User: The target is a cystatin-B-like protein from the catfish Clarias, and the binder is a 94-residue minibinder.

Target: MASTTVIMFPGMLSSQKDANAAAQQICDKLKFQAEQQAGRKFGIFTAKFYKTHTMGIGIVFIKVHVGGGQYAHLRIYQKQPGDPNPELKGIQYPKTLDDHIVIF

Starting design: SSAKRIAKELIEELETLLKLLKETDDNYDKLMKAIKELIRSLKRFLKNVKDEDDSREKLKRMIKKELKRIRKKLGGDKIAKELINFIKKIVFNQ

This is the structural model for those sequences.
């Protein structure tokens, strides 16, 4: 902790959770859009971890393994859990396994 | 000063929340207006704050006033409650 930091808080994000089948299903639906934004195809697109926005506004961040030592962080909007039409709102790529999921 | 740092951090969090609210399908007009007003108050605080002993207490008093306004406008709103709790944690629990 730096001496200049008065606030030690995670922001408006939940704790990190292991990805589940629902997270992978969201990623599968958004893979093409993620590839367009990243400028390459992903042969591997495996959800690993996620965090949710704590205000309950339907915003989810997913860390996705995209092959080799590379990852992508996706910002996703869902109207509710199980939304059949999740929306990709942003991407951070490339990321590493050790990069924290942050709000972007 | 620590008051400046807290105010700056809170502004960044609130501006990010405004951006994310615009990405949803729901109508958050009242909430977003309240957030924008709070950001304006925080920026005014930053403009006028000096590195003085009581700057942290001045921030706390301003925030108490702003949270009362938010409760009046948005009492019962679940997201407003969560936002109030987040702001209290940043400003008063540190």
């Amino acid at each position: 902790m730096a001496s200049t930091t008065v606030i030690m808080f995670p922001g408006m994000l939940s704790s990190q959770k292991d990805a589940n089948a629902a997270a992978q299903q969201i990623c599968d639906k958004l893979k093409f859009q993620a590839e367009q934004q990243a400028g390459r195809k992903f042969g591997i697109f495996t959800a690993k971890f996620y965090k949710t926005h704590t205000m309950g506004i339907g915003i989810v961040f997913i860390k996705v393994h995209v092959g080799g030592g590379q990852y992508a962080h996706l910002r996703i909007y869902q109207k509710q859990p199980g939304d059949p039409n999740p929306e990709l709102k942003g991407i951070q790529y490339p990321k590493t396994l050790d990069d924290h999921i942050v709000i972007f | 000063s620590s008051a400046k740092r807290i105010a700056k951090e809170l502004i960044e969090e609130l501006e990010t929340l405004l951006k994310l609210l615009k990405e949803t399908d729901d109508n958050y007009d009242k909430l977003m207006k309240a957030i924008k007003e709070l950001i304006r108050s925080l920026k005014r605080f930053l403009k006028n704050v000096k590195d003085e002993d009581d700057s942290r207490e001045k921030l706390k008093r301003m925030i108490k006033k702003e949270l009362k306004r938010i409760r009046k406008k948005l009492g019962g709103d679940k997201i407003a409650k969560e936002l109030i709790n987040f702001i209290k944690k940043i400003v008063f629990n540190q």

How does the binder sit?

Reply: It lies against the target through helix 1, the following loop and helix 4. On helix 1, Glu9 rests on target Phe9, Leu17 on target Met12 and Leu21 on target Ile57, while Glu23 pairs with target Arg75. The loop's Thr24 and Asp25 meet target Tyr77. Helix 4 brings Glu82 to target Met55, Phe86 to target Gly11 and Met12, and Ile90 to target Phe9. Every structure and outcome here comes from a prediction model, with no binding measured. Each trial is compared with the baseline, the best design so far.

User: The first trial is Leu20His/Leu21Gln/Glu23Gln. Leu20 grazes target Ile57, Ile59 and their neighbors, Leu21 rests on target Ile57, and Glu23 salt-bridges target Arg75. True or false: this strengthens predicted binding.

Reply: False; predicted binding gets far weaker, and no reliable pose emerges. Two greasy side chains turn polar and a charge pair disappears. Any of these could be responsible.

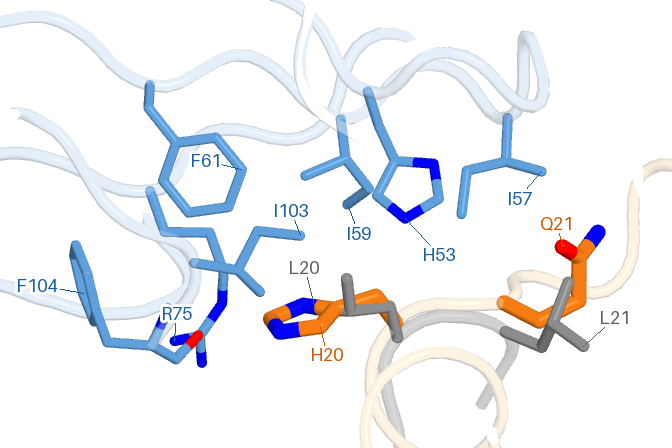
Leu20His/Leu21Gln laid onto the earlier pose near target Ile57, Ile59 and Arg75, with old side chains gray, new ones orange and target residues blue. Here and below, any dashes link polar atoms that lie close in one sampled model; the text follows the consensus of the predictions, so the two can differ.

User: Consider Glu23Gln/Thr24Arg/Phe86Leu. Besides its salt bridge, Glu23 makes a backbone hydrogen bond with target Lys89. Thr24 touches target Ile57 and Tyr77, and Phe86 covers target Gly11 and Met12. Is this an improvement over the baseline?

Reply: No, it's a large predicted step backward, and the binder cannot be placed with confidence. Swapping an acid out and a base in near target Arg75 may be unfavorable, though no change is isolated.

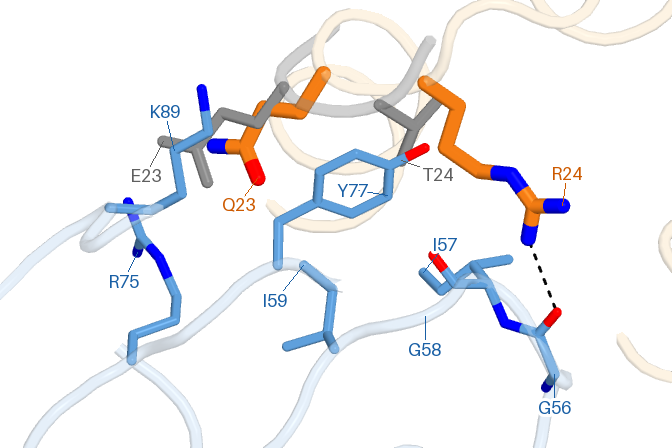
Thr24Arg/Glu23Gln with target Ile57, Arg75, Tyr77 and Lys89.

User: In Glu9Asp/Glu13Ile/Glu23Trp, Glu9 starts against target Phe9, Glu13 skims target Phe9, Gly11 and Met12, and Glu23 holds target Arg75. What is the impact on binding?

Reply: Predicted strength decreases sharply, again without a trustworthy pose. All three trials remove Glu23, which casts suspicion on the lost salt bridge without proving the case.

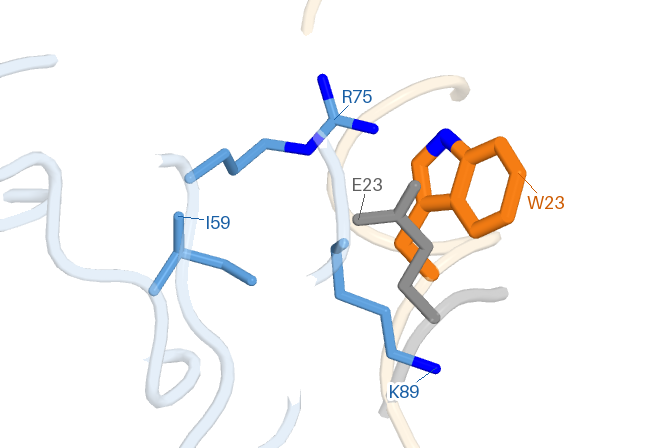
Glu23Trp with target Ile59, Arg75 and Lys89.

User: Thr24Ala alone trims the residue lying against target Ile57 and Tyr77. Does it raise binding?

Reply: It doesn't; it lowers predicted binding greatly. Ala24 keeps target Tyr77 but loses target Ile57. Neighboring Asp25 also loses its backbone hydrogen bond to target Tyr77 and its salt bridge to target Lys79, suggesting that threonine helps position the loop.

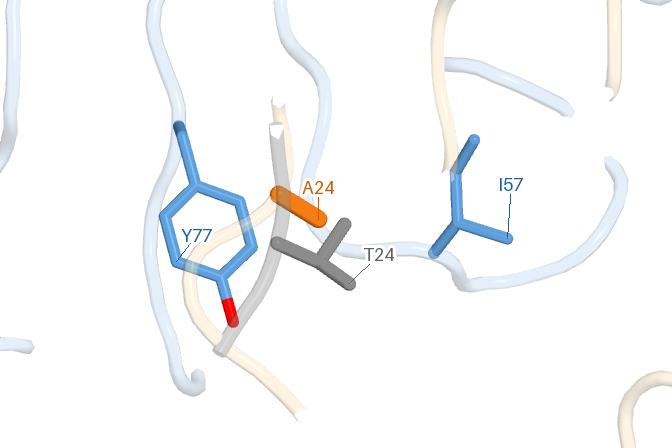
Thr24Ala with target Ile57 and Tyr77.

User: Glu13Thr shortens a side chain that only brushes target Phe9, Gly11 and Met12. How does binding change?

Reply: It leaves predicted binding about as is, so the starting design remains the baseline. Thr13 settles against target Phe9 and Met12, but that added packing apparently counts for little.

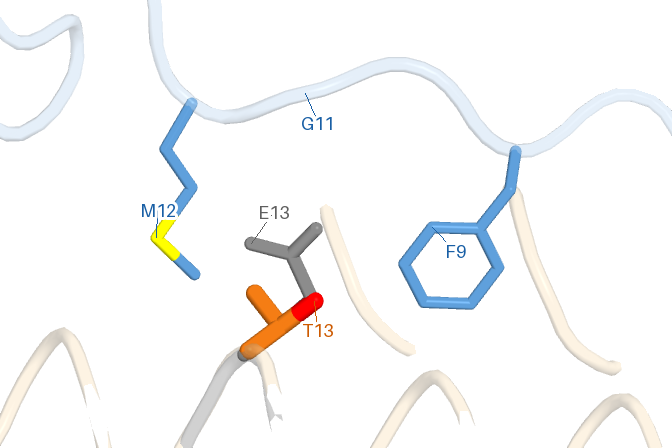
Glu13Thr with target Phe9, Gly11 and Met12.

User: Glu13Arg reverses the charge at the same lightly touching position. True or false: it strengthens predicted binding.

Reply: False; predicted binding gets weaker. Arg13 hydrogen-bonds to the backbone of target Pro10, while binder Phe86 loses target Gly11. That loss also occurs with Thr13, so the contacts don't explain the drop.

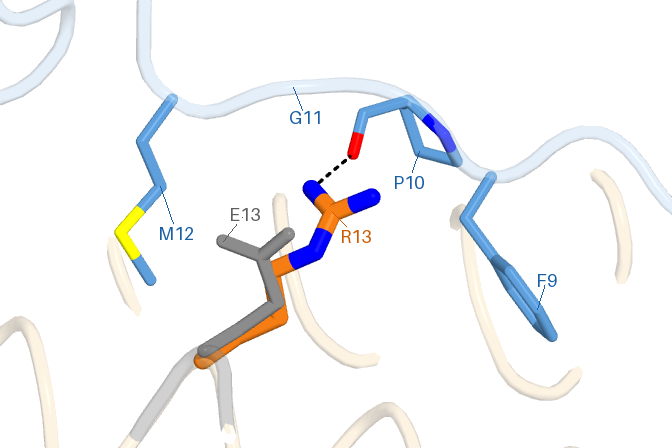
Glu13Arg with target Phe9, Pro10, Gly11 and Met12.

User: Glu82Met replaces the acid resting on target Met55. Is it an improvement?

Reply: No, it's predicted to be on par, and Glu82 stays. Met82 rests on the same target residue, so a more hydrophobic side chain alone seems to offer little.

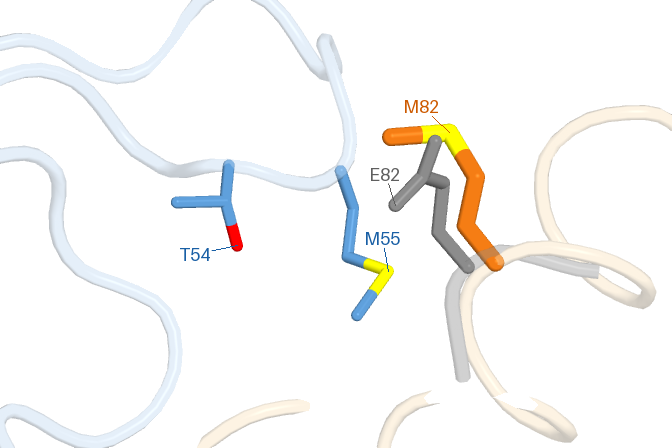
Glu82Met with target Thr54 and Met55.

User: Leu83 makes only glancing contact with target Met12 and Met55. What is the impact of Leu83Arg?

Reply: Predicted binding strength decreases greatly. Arg83 hardly reaches target Met55, and the binder shifts: Glu82 leaves target Met55, and Phe86 leaves target Gly11 and Met12. A long, charged side chain probably fits poorly beside these methionines and unseats helix 4.

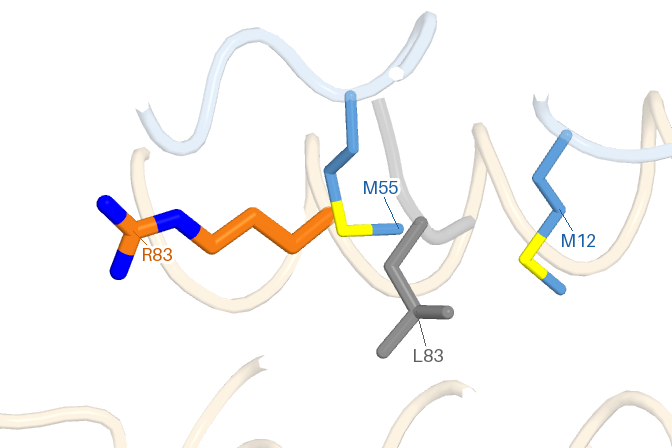
Leu83Arg with target Met12 and Met55.

User: Take Leu17Asn/Asp25Ala/Tyr28Phe. Leu17 touches target Met12, and Tyr28 grazes target Ile57. Asp25 bonds to target Tyr77 and Lys79 but sits near the like-charged target Glu87. Does this raise binding?

Reply: It doesn't; it lowers predicted binding. Asn17 trades target Met12 for target Met55 and a hydrogen bond to target His53, and Phe28 leans on target Ile57. Ala25 keeps the backbone bond to target Tyr77 but drops the salt bridge. The losses may outweigh the gains, though the changes can't be separated.

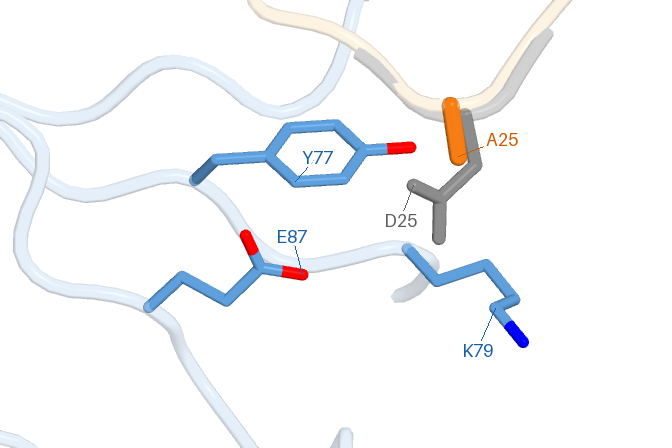
Asp25Ala with target Tyr77, Lys79 and Glu87.

User: Leu21Ala/Thr24Val/Tyr28Val alters three residues around target Ile57: the first two press on it and the third brushes it. How does binding change?

Reply: It severely erodes predicted binding, leaving no dependable pose. Shrinking two side chains may uncover target Ile57, and valine lacks threonine's hydroxyl despite its similar shape. Either could matter.

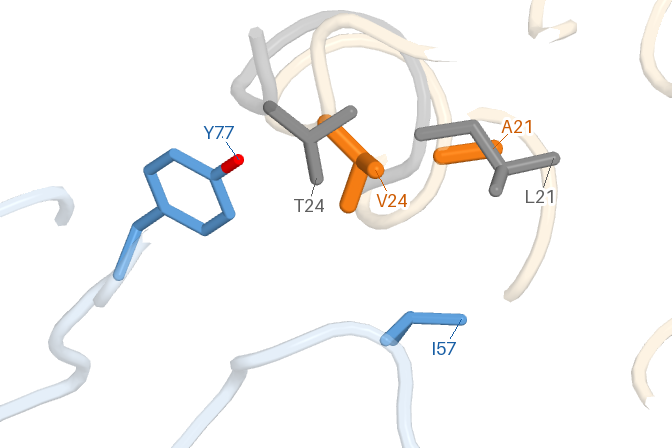
Thr24Val/Leu21Ala with target Ile57 and Tyr77.

User: Asp26 scarcely meets target Tyr77. True or false: Asp26Ser strengthens predicted binding.

Reply: False; predicted binding is essentially unchanged, and Asp26 stays. Serine is just as peripheral, so the charge here appears dispensable.

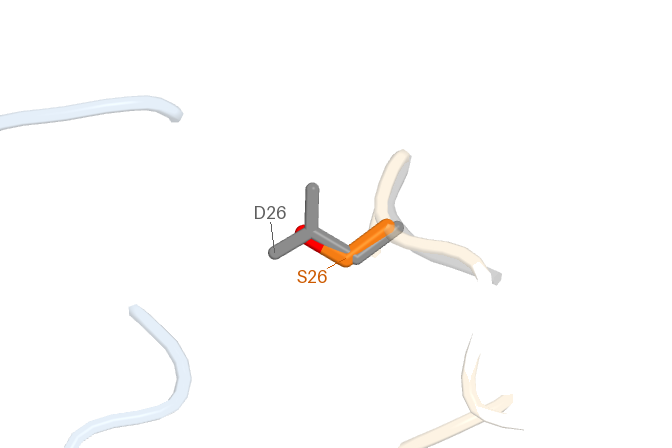
Asp26Ser, with no target residue near enough to be drawn.

User: Glu82Arg reverses the charge of the residue lying on target Met55. Is it an improvement over the baseline?

Reply: Yes, a predicted improvement, and it becomes the new baseline. Arg82 keeps target Met55 and hydrogen-bonds to the backbone of target Thr54. Binder Leu17 and Leu83 now also lie against target Met55, and Ile79 against target Ile57. Arginine's slender chain and hydrogen-bonding tip probably let it grip this loop while leaving room for its neighbors.

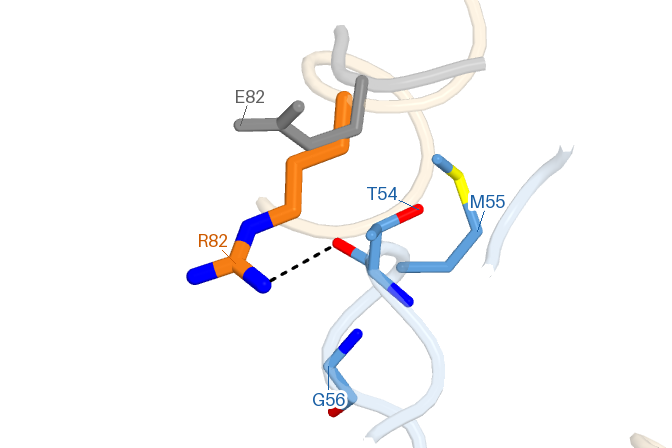
Glu82Arg with target Thr54, Met55 and Gly56.

User: On that baseline comes Asp26Tyr/Leu83Gly/Phe86Leu. Asp26 skims target Tyr77, Leu83 touches target Met55, and Phe86 covers target Gly11 and Met12. What is the impact?

Reply: Predicted binding strength decreases steeply, and the pose moves. Tyr26 stays marginal, Gly83 hardly meets target Met55, and Leu86 moves onto that methionine. Arg82 loses its hold on the target loop. The reduced bulk on helix 4 is a plausible cause, and glycine may also loosen the helix.

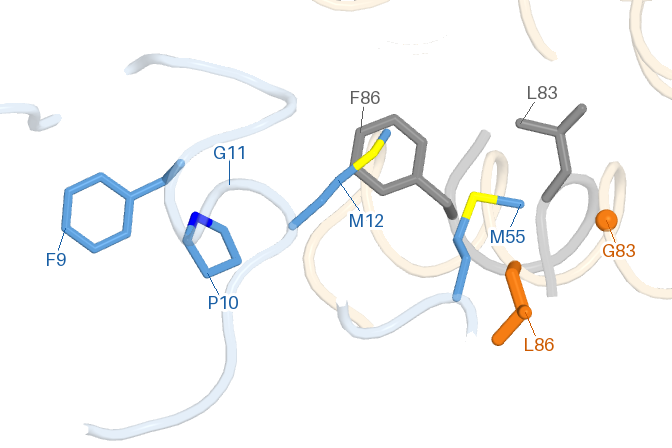
Phe86Leu/Leu83Gly with target Gly11, Met12 and Met55.

User: In Glu13Met/Leu83Glu/Phe86Leu, Glu13 now starts against target Phe9, Leu83 against target Met55, and Phe86 against target Gly11 and Met12. Does this raise binding?

Reply: It doesn't; predicted binding falls a long way. Met13 touches target Met8 and Phe9, and Leu86 keeps the phenylalanine's partners. Glu83, however, leaves target Met55 and only grazes target His53, while Arg82 loses its hydrogen bond. As with Leu83Arg, a charge at 83 is suspect, although here it isn't isolated.

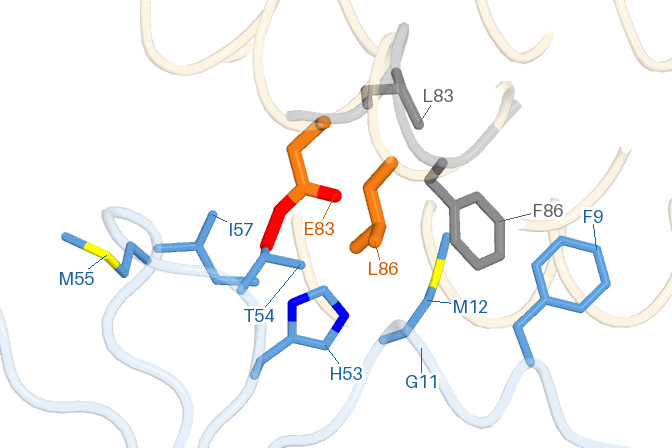
Phe86Leu/Leu83Glu with target Gly11, Met12, His53 and Met55.

User: Now take Glu9Tyr/Lys19Arg/Ile79Val. Binder Glu9 rests on target Phe9, Lys19 sits near the like-charged target Arg75, and Ile79 touches target Ile57. How does binding change?

Reply: It boosts predicted binding, and all three changes join Arg82 in the baseline. Tyr9 lies against target Phe9 and hydrogen-bonds to the backbone of target Pro10. Arg19, still near target Arg75, bonds to the backbone of target Phe104, and Val79 keeps target Ile57. Binder Arg5 gains target Ile7, while Thr16 loses target Ile103. Aromatic packing and the new backbone bonds could explain the gain, but the credit can't be divided.

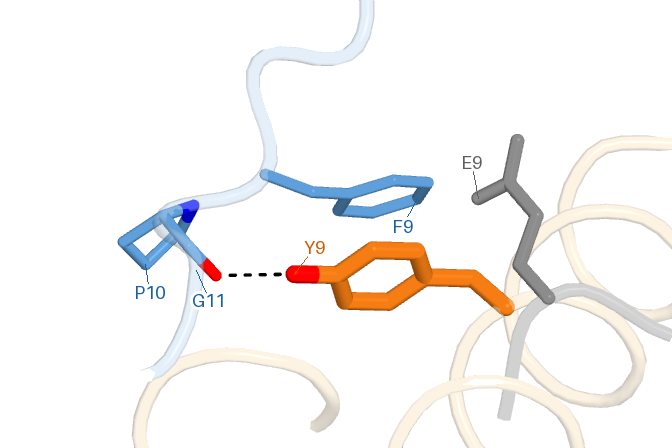
Glu9Tyr with target Phe9, Pro10 and Gly11.

User: Arg82 touches target Met55 and bonds to the backbone of target Thr54. True or false: Arg82Trp strengthens predicted binding.

Reply: False; predicted binding gets weaker. Trp82 keeps the backbone bond, adds another to target Thr54, and spreads over target Met12, His53, Thr54 and Met55. Yet binder Leu83 loses target Met55 and Val79 loses target Ile57. The bulky ring may gain its contacts at its neighbors' expense.

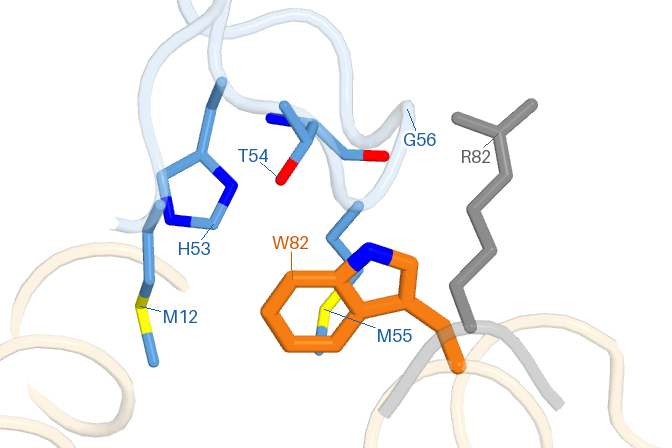
Arg82Trp with target Met12, His53, Thr54 and Met55.

User: Consider Glu23Trp/Thr24Ile/Phe86Ile. Glu23 holds target Arg75 and Lys89, Thr24 touches target Tyr77, and Phe86 now spans target Gly11, Met12 and Met55. Is this an improvement?

Reply: No, it's a major predicted step backward, with no credible pose. Losing the salt bridge, the loop's hydroxyl or the broad aromatic ring could each contribute.

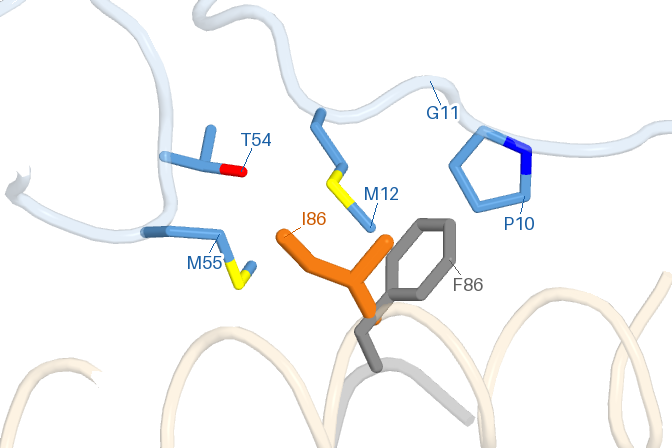
Phe86Ile laid onto the earlier pose, with target Gly11, Met12 and Met55.

User: Asp26Asn neutralizes the residue at the fringe of target Tyr77. What is its impact?

Reply: Predicted binding strength is essentially unaffected, so Asp26 stays. Asn26 remains at the fringe, and binder Arg5 slips off target Ile7 at no evident cost. As with serine, the charge seems unimportant.

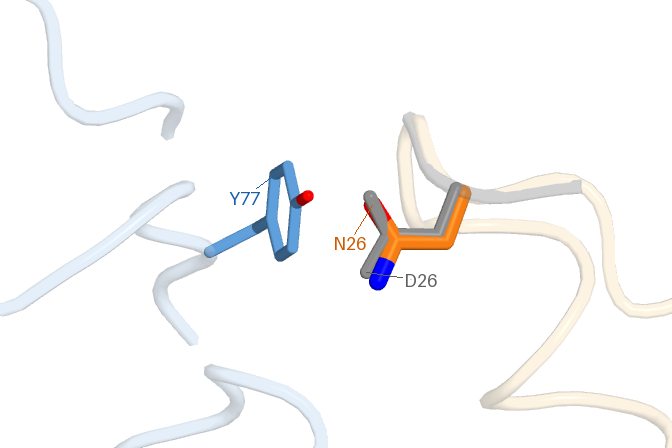
Asp26Asn with target Tyr77.

User: Which design comes out best overall?

Reply: The one carrying Glu9Tyr/Lys19Arg/Ile79Val/Glu82Arg. It is predicted to bind far better than the start, and its interface is modelled with confidence.

Final design: SSAKRIAKYLIEELETLLRLLKETDDNYDKLMKAIKELIRSLKRFLKNVKDEDDSREKLKRMIKKELKRIRKKLGGDKVAKRLINFIKKIVFNQ

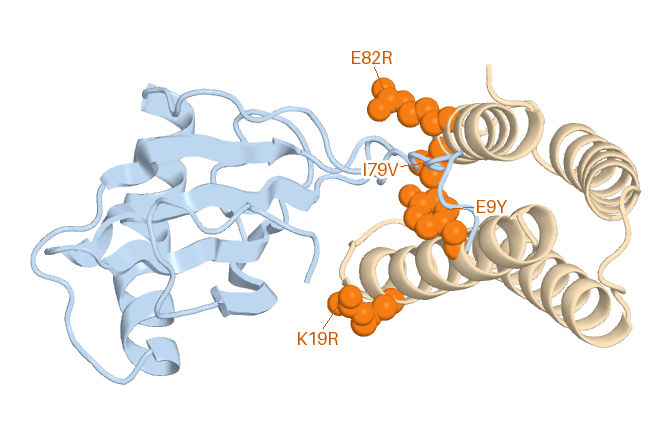
The whole final complex, with the target pale blue, the binder pale orange and side chains that differ from the start as orange spheres.

User: What does this target want from a binder?

Reply: The predictions favor hydrophobic cover over target Phe9, Met12, Met55 and Ile57, edged with hydrogen bonds to the target backbone. Binder Leu17, Leu21, Val79, Leu83, Phe86 and Ile90 supply that cover. At 82 they favor arginine, which reaches target Thr54, over glutamate, methionine or bulky tryptophan. Tyr9 and Arg19 add further backbone bonds, though they are supported only as a group with Val79.

They also favor keeping Glu23 opposite target Arg75, with Thr24 and Asp25 against target Tyr77. The evidence is most direct for Thr24 and Leu83, where single changes are very costly. Every variant replacing Glu23 or Phe86 also fares badly, but always alongside other changes.

The things to avoid are trimming Thr24, putting a charge at 83, and placing arginine at 13. Position 13 tolerates threonine, and 26 tolerates serine or asparagine, without gain. Extra contacts alone don't ensure better predicted binding, especially when they displace those of neighboring residues.